The target is bacterial phosphoribosylglycinamide formyltransferase.

Target sequence: MNIRNEIKAYIVREGFTMSELVEKLTEQYGWSPSVPNLSDKLRRESLRYKEAVELADALGYDLVWQKRR

Starting minibinder sequence: MSERERVFEQVVERIREDNPGASEGEIRRAARIGTDIMYSRGADSGDVFFDVTTLVDERPSLLSDPEAARELHEEAAAELAALREAAR

Every structure and binding outcome described here is a computational prediction rather than a measurement.

The first variant carries E58D in helix 3 of the binder, where the glutamate forms a salt bridge with target R4 and hydrogen bonds with target N2 and N5. It ranks higher than the starting design and becomes the parent sequence. D58 keeps only the salt bridge, while binder G46 and D47 gain contacts along target T17, M18 and S19, and binder E17, D51 and D57 lose salt bridges. The shorter acid may let the helix settle closer to that stretch of the target.

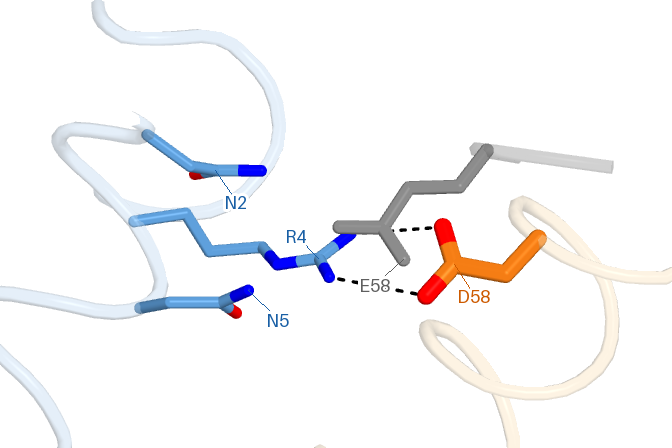
Binder mutation E58D is shown with the old side chain in gray, the new one in orange, and target N2, R4 and N5 in blue. Here and below, any dashes link polar atoms that lie close in one sampled model; the text follows the consensus of the predictions, so the two can differ.

T35V replaces a threonine in binder helix 2 that has no stable contact with the target. The variant comes out behind the parent sequence in the prediction and is dropped. Valine makes no stable contact either, and although binder R14 now rests against target D40, the contacts do not explain the result.

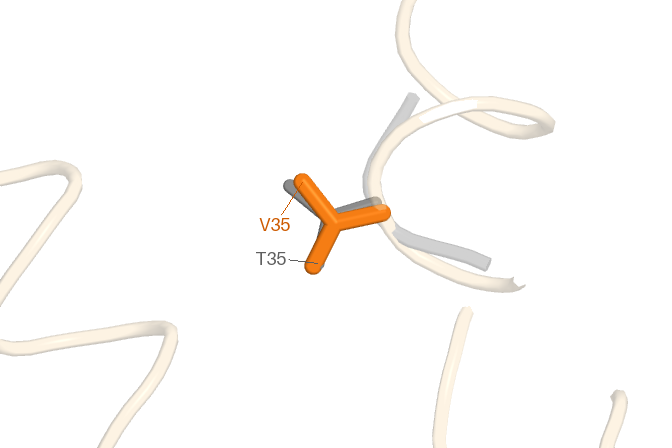
Binder mutation T35V is shown, with no target residue near enough to draw.

The next variant combines A30V, F49Y, F50W and D65N. In binder helix 3, F49 lies against target P36 and S39, and F50 sits among target R4, K8, M18, S39, L42 and R43; binder A30 and D65 do not engage the target. The combination ranks lower and is not kept. Y49 retains the same partners, whereas W50 loses target M18, and binder G46 loses its hydrogen bond to target S19. Enlarging two adjacent rings may disturb the fit, but no single mutation can be blamed.

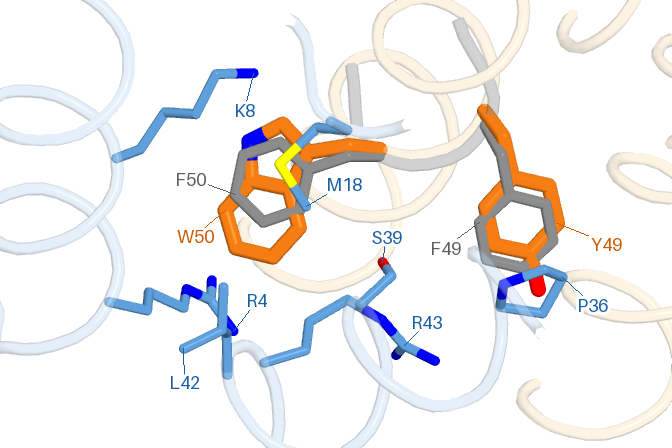
Binder mutations F50W and F49Y are shown with target R4, K8, M18, P36, S39, L42 and R43.

F50D puts an acid in place of the binder ring that contacts target M18, L42 and their neighbors. This variant ranks far lower, so F50 stays. The prediction yields no reliable binding arrangement. Despite the nearby positive charges of target R4, K8 and R43, the site probably needs a large nonpolar surface, and burying a small carboxylate there would mean stripping away its water.

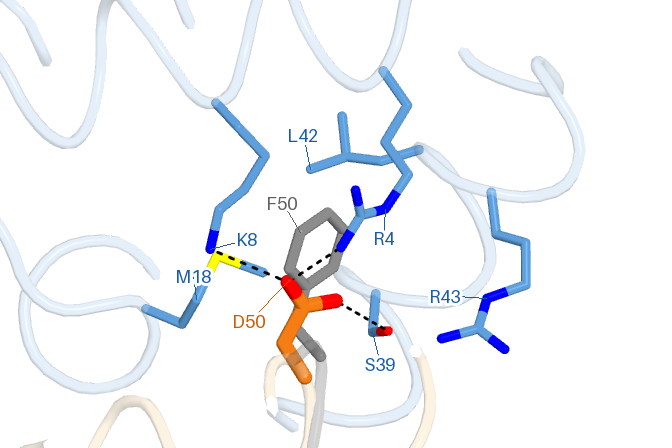
Binder mutation F50D is shown with target R4, K8, M18, S39, L42 and R43.

F49M changes the adjacent binder ring, which covers target P36 and S39. It comes out far behind in the prediction and is discarded. Here too the binder cannot be placed with confidence. Methionine is hydrophobic but flexible, and it likely lacks the flat face that an aromatic ring presents to proline.

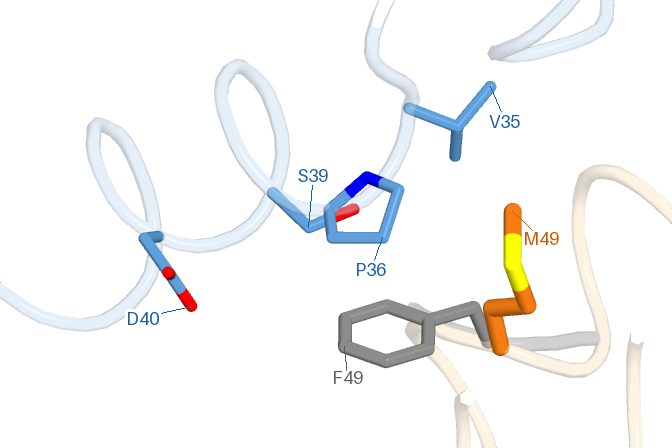
Binder mutation F49M is overlaid on the parent pose beside target V35, P36, S39 and D40.

D57L, R59N, A68R and H73F are introduced together. Of the original binder residues, only D57 in helix 3 contacts the target, through a salt bridge with R43. The variant ranks lower, leaving the parent sequence unchanged. L57 only grazes target R43, and binder G46 and D47 lose contacts with target T17 to S19, although binder D51 and R84 gain others. Losing a charge pair is a plausible cause, but the other three mutations may contribute.

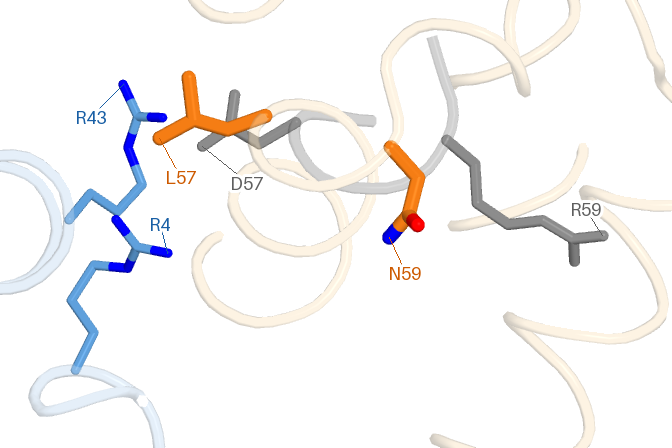
Binder mutations D57L and R59N are shown with target R4 and R43.

Another variant carries D18A, R59H, E75A and E79R. D18, in binder helix 1, forms salt bridges with target R43 and R44, while binder R59 in a loop and E75 and E79 in helix 5 have no lasting target partners. This set comes out ahead in the prediction, and all four mutations enter the parent sequence. None of the new residues contacts the target steadily. Elsewhere, binder D44, D47 and D51 gain contacts with target S19, M18 and K8, respectively, binder F50 and T53 part from target R43, and binder R14 no longer sits near the like charge of target R44. The benefit may come from this shift in seating, though it cannot be assigned to one mutation here.

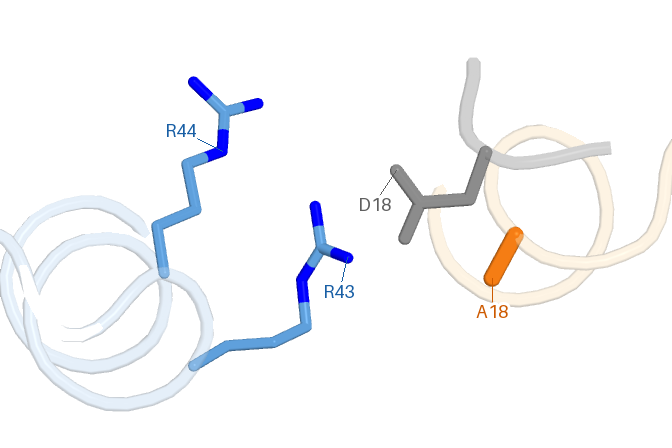
Binder mutation D18A is shown with target R43 and R44.

E13A removes an acid from binder helix 1 that makes no persistent target contact. The variant ranks about level with the parent sequence and is not adopted. Alanine also stays clear of the target, suggesting that this side chain matters little to the interface.

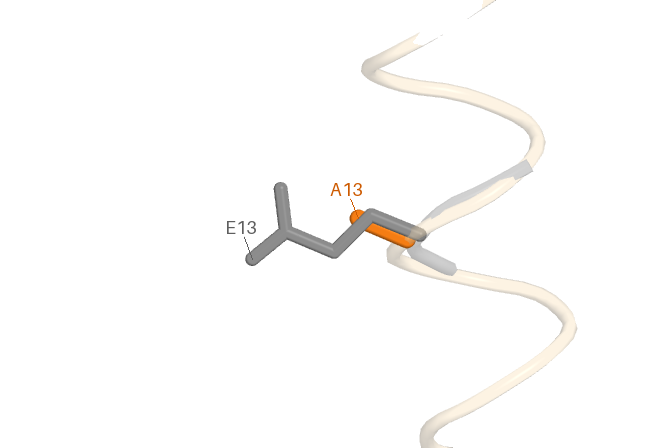
Binder mutation E13A is shown, with no target residue in drawing range.

F50W is now made alone, at the binder ring surrounded by target R4, K8, M18, S39 and L42. The ranking is essentially unchanged, and the parent sequence keeps phenylalanine. W50 preserves these contacts, reaches target L38 and donates a hydrogen bond to the backbone of target R4. The site appears to accept either large aromatic in this background, with no net gain from the extra contacts.

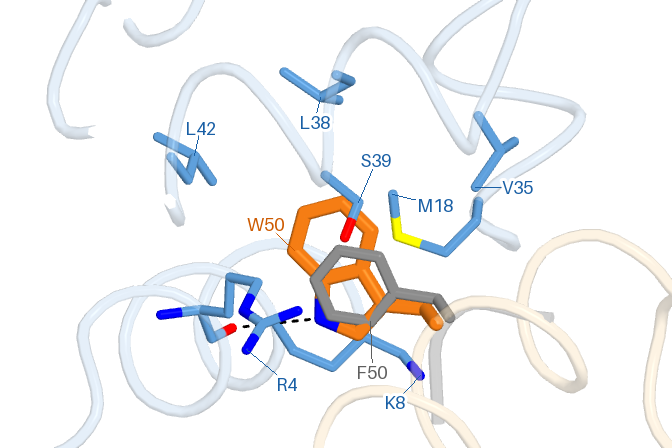
Binder mutation F50W is shown with target R4, K8, M18, V35, L38, S39 and L42.

T54D alters the binder threonine one helical turn beyond F50, which rests against target R4. It ranks far lower and is rejected. No dependable complex is predicted, so the new contacts are unknown. An acid near an arginine might seem favorable, but this position probably relies on the close packing of threonine's branched, partly nonpolar side chain.

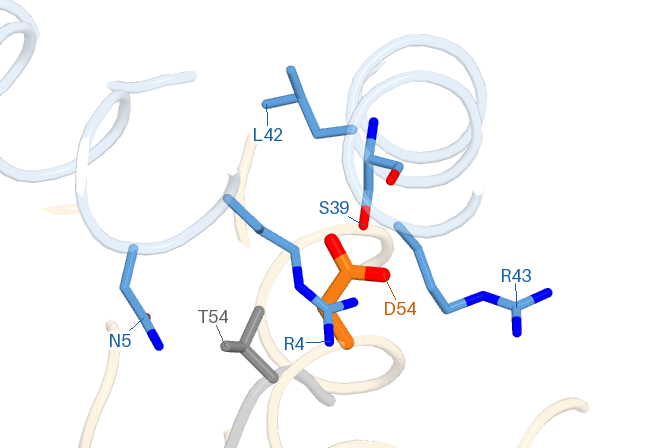
Binder mutation T54D is overlaid on the parent pose with target R4, N5, S39, L42 and R43.

T54N places a neutral amide at the same binder position next to target R4. The variant comes out far behind in the prediction, and threonine is retained. The binder's placement is again uncertain. Because asparagine resembles aspartate without the charge, the pair suggests that losing threonine's shape matters more than adding a negative charge.

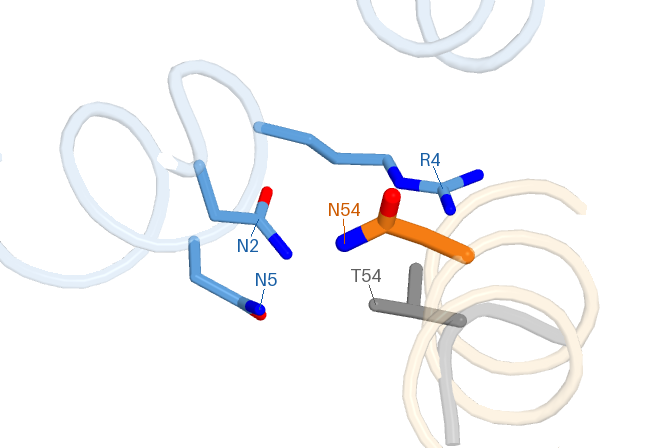
Binder mutation T54N is overlaid on the parent pose with target N2, R4 and N5.

T54Y exchanges that threonine, in contact with target R4, for an aromatic residue. The result ranks far lower and is not carried forward. Y54 lies against target R4, S39, L42 and R43 and makes several hydrogen bonds, but binder F50 and D57 lose their packing with target R4, and binder D58 loses a hydrogen bond to target N2. The bulky ring seems to gain its contacts at its neighbors' expense, consistent with a site suited to threonine's compact shape.

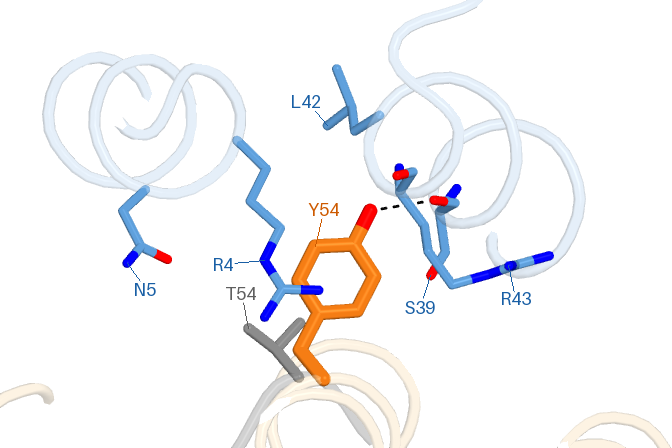
Binder mutation T54Y is shown with target R4, N5, S39, L42 and R43.

R79E restores the starting residue at a position in binder helix 5 where arginine has no steady target contact. This reversion comes out far behind in the prediction, so R79 remains. E79 has no target partner either, yet binder D58 loses its bond to target N2 and binder L83 separates from target V12. The result suggests that E79R contributes to the earlier four-mutation gain. Direct contacts do not explain why, though an effect on the binder's charge balance or helix positioning is possible.

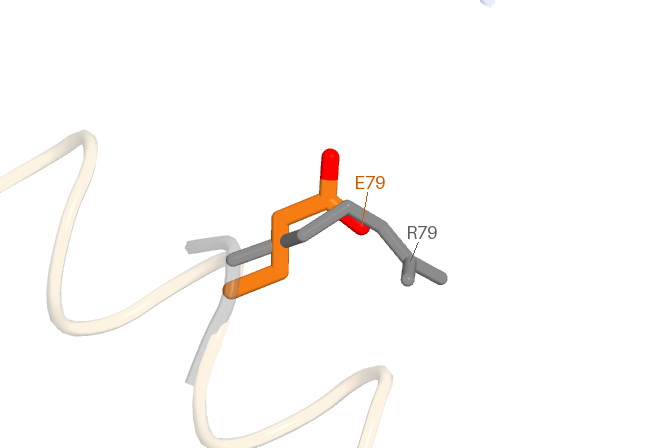
Binder mutation R79E is shown, with no target residue close enough to appear.

E13A, R14M, I37A and D57A form the next variant. Binder R14 in helix 1 pairs with target D40, and binder D57 now lies against target R4 in a salt bridge; binder E13 and I37 make no stable target contact. The variant ranks lower and is set aside. M14 merely brushes target D40 and R43, and A57 scarcely reaches target R4. Removing the charge pairs is the likely cost, although their effects cannot be separated from each other or from I37A.

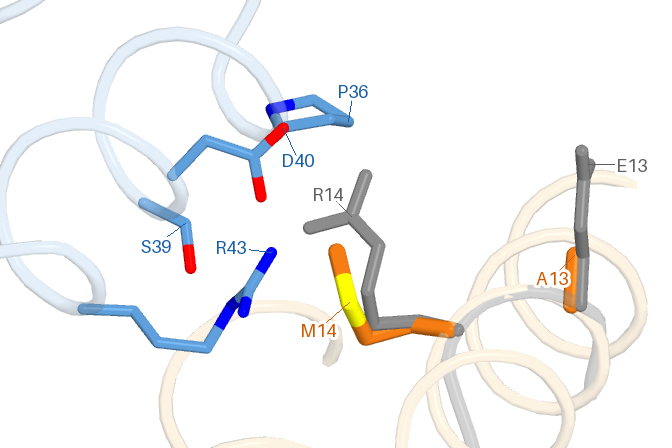
Binder mutations R14M and E13A are shown with target P36, S39, D40 and R43.

R14Y, G46I, T54E and R84M all affect binder residues at the interface. R14 pairs with target D40, the G46 backbone bonds to target S19, T54 touches target R4, and R84 contacts target V12 and the backbone of target F16. Together they come out far behind in the prediction, and none is kept. No trustworthy pose emerges. T54E is a reasonable suspect given the other replacements of this threonine, but crowding at position 46 or loss of the R14 salt bridge could also matter.

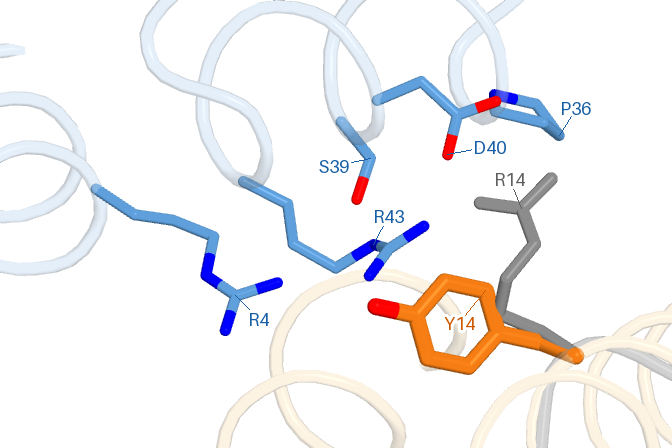
Binder mutation R14Y is overlaid on the parent pose with target R4, P36, S39, D40 and R43.

A further variant combines R14K, R29E, R41Y and L83I. Binder R14 bridges to target D40, L83 in binder helix 5 leans on target V12, and R29 and R41 in binder helix 2 have no target partners. It ranks lower, and the parent sequence stands. K14 keeps the salt bridge but lies near the positive charges of target R43 and R44. I83 touches target V12 and R13, while binder D57, L80 and R84 lose contacts. Charge repulsion or altered helix 5 packing may be responsible, as may the helix 2 mutations.

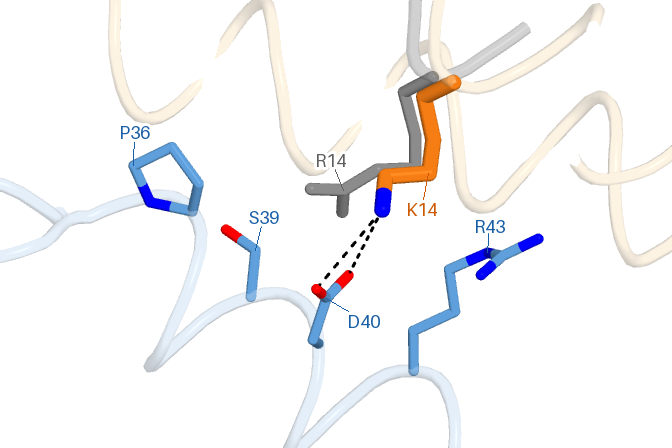
Binder mutation R14K is shown with target P36, S39, D40 and R43.

R84Q replaces the arginine in binder helix 5 that lies against target V12 and hydrogen bonds to the backbone of target F16. The variant comes out ahead in the prediction and becomes the parent sequence. Q84 makes only glancing contact with target V12 and T17, so new contacts do not account for the gain. Removing a positive charge near target K8 and R13 may help.

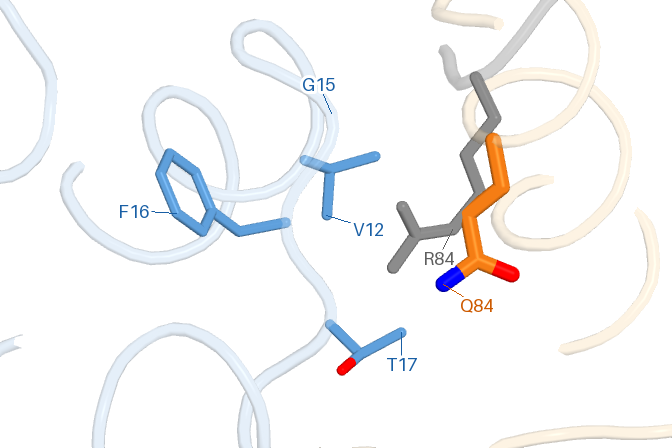
Binder mutation R84Q is shown with target V12, G15, F16 and T17.

This variant is the best overall, carrying D18A, E58D, R59H, E75A, E79R and R84Q. It ranks far higher than the starting design, and its interface is predicted with confidence.

Final binder sequence: MSERERVFEQVVERIREANPGASEGEIRRAARIGTDIMYSRGADSGDVFFDVTTLVDDHPSLLSDPEAARELHEAAAARLAALQEAAR

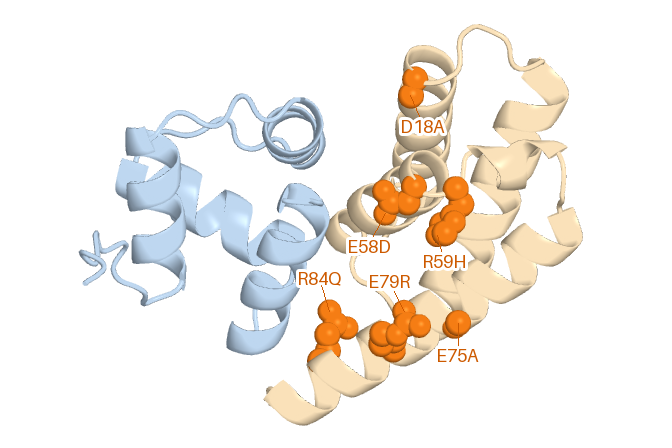
The final complex is shown with the target in pale blue, the binder in pale orange, and the side chains that differ from the start as orange spheres.

Against this target, the predictions favor an interface centered on binder helix 3. Position 49 does best with phenylalanine over target P36 and S39, position 50 with phenylalanine or tryptophan against target M18 and L42, and position 54 with threonine beside target R4. Acids surround this core in the final model: binder D47 and D51 pair with target K8, binder D57 pairs with target R4 and R43, and binder D58, preferred to glutamate, bonds to target N2 and N5. Binder D44, G46 and D47 hold the target's T17 to S19 stretch. On the flanks, binder R14 and E17 pair with target D40 and R44, respectively, and binder L80 and L83 cover target V12.

The predictions also favor arginine over glutamate at binder position 79 and glutamine over arginine at 84, although neither preferred residue makes substantial target contact. They disfavor methionine at 49, aspartate at 50 and every tested replacement of T54, and, less certainly because the evidence comes from combined mutations, loss of the charges at 14 and 57. Overall, they favor keeping the aromatic and threonine core intact, with acids placed around its rim rather than within it.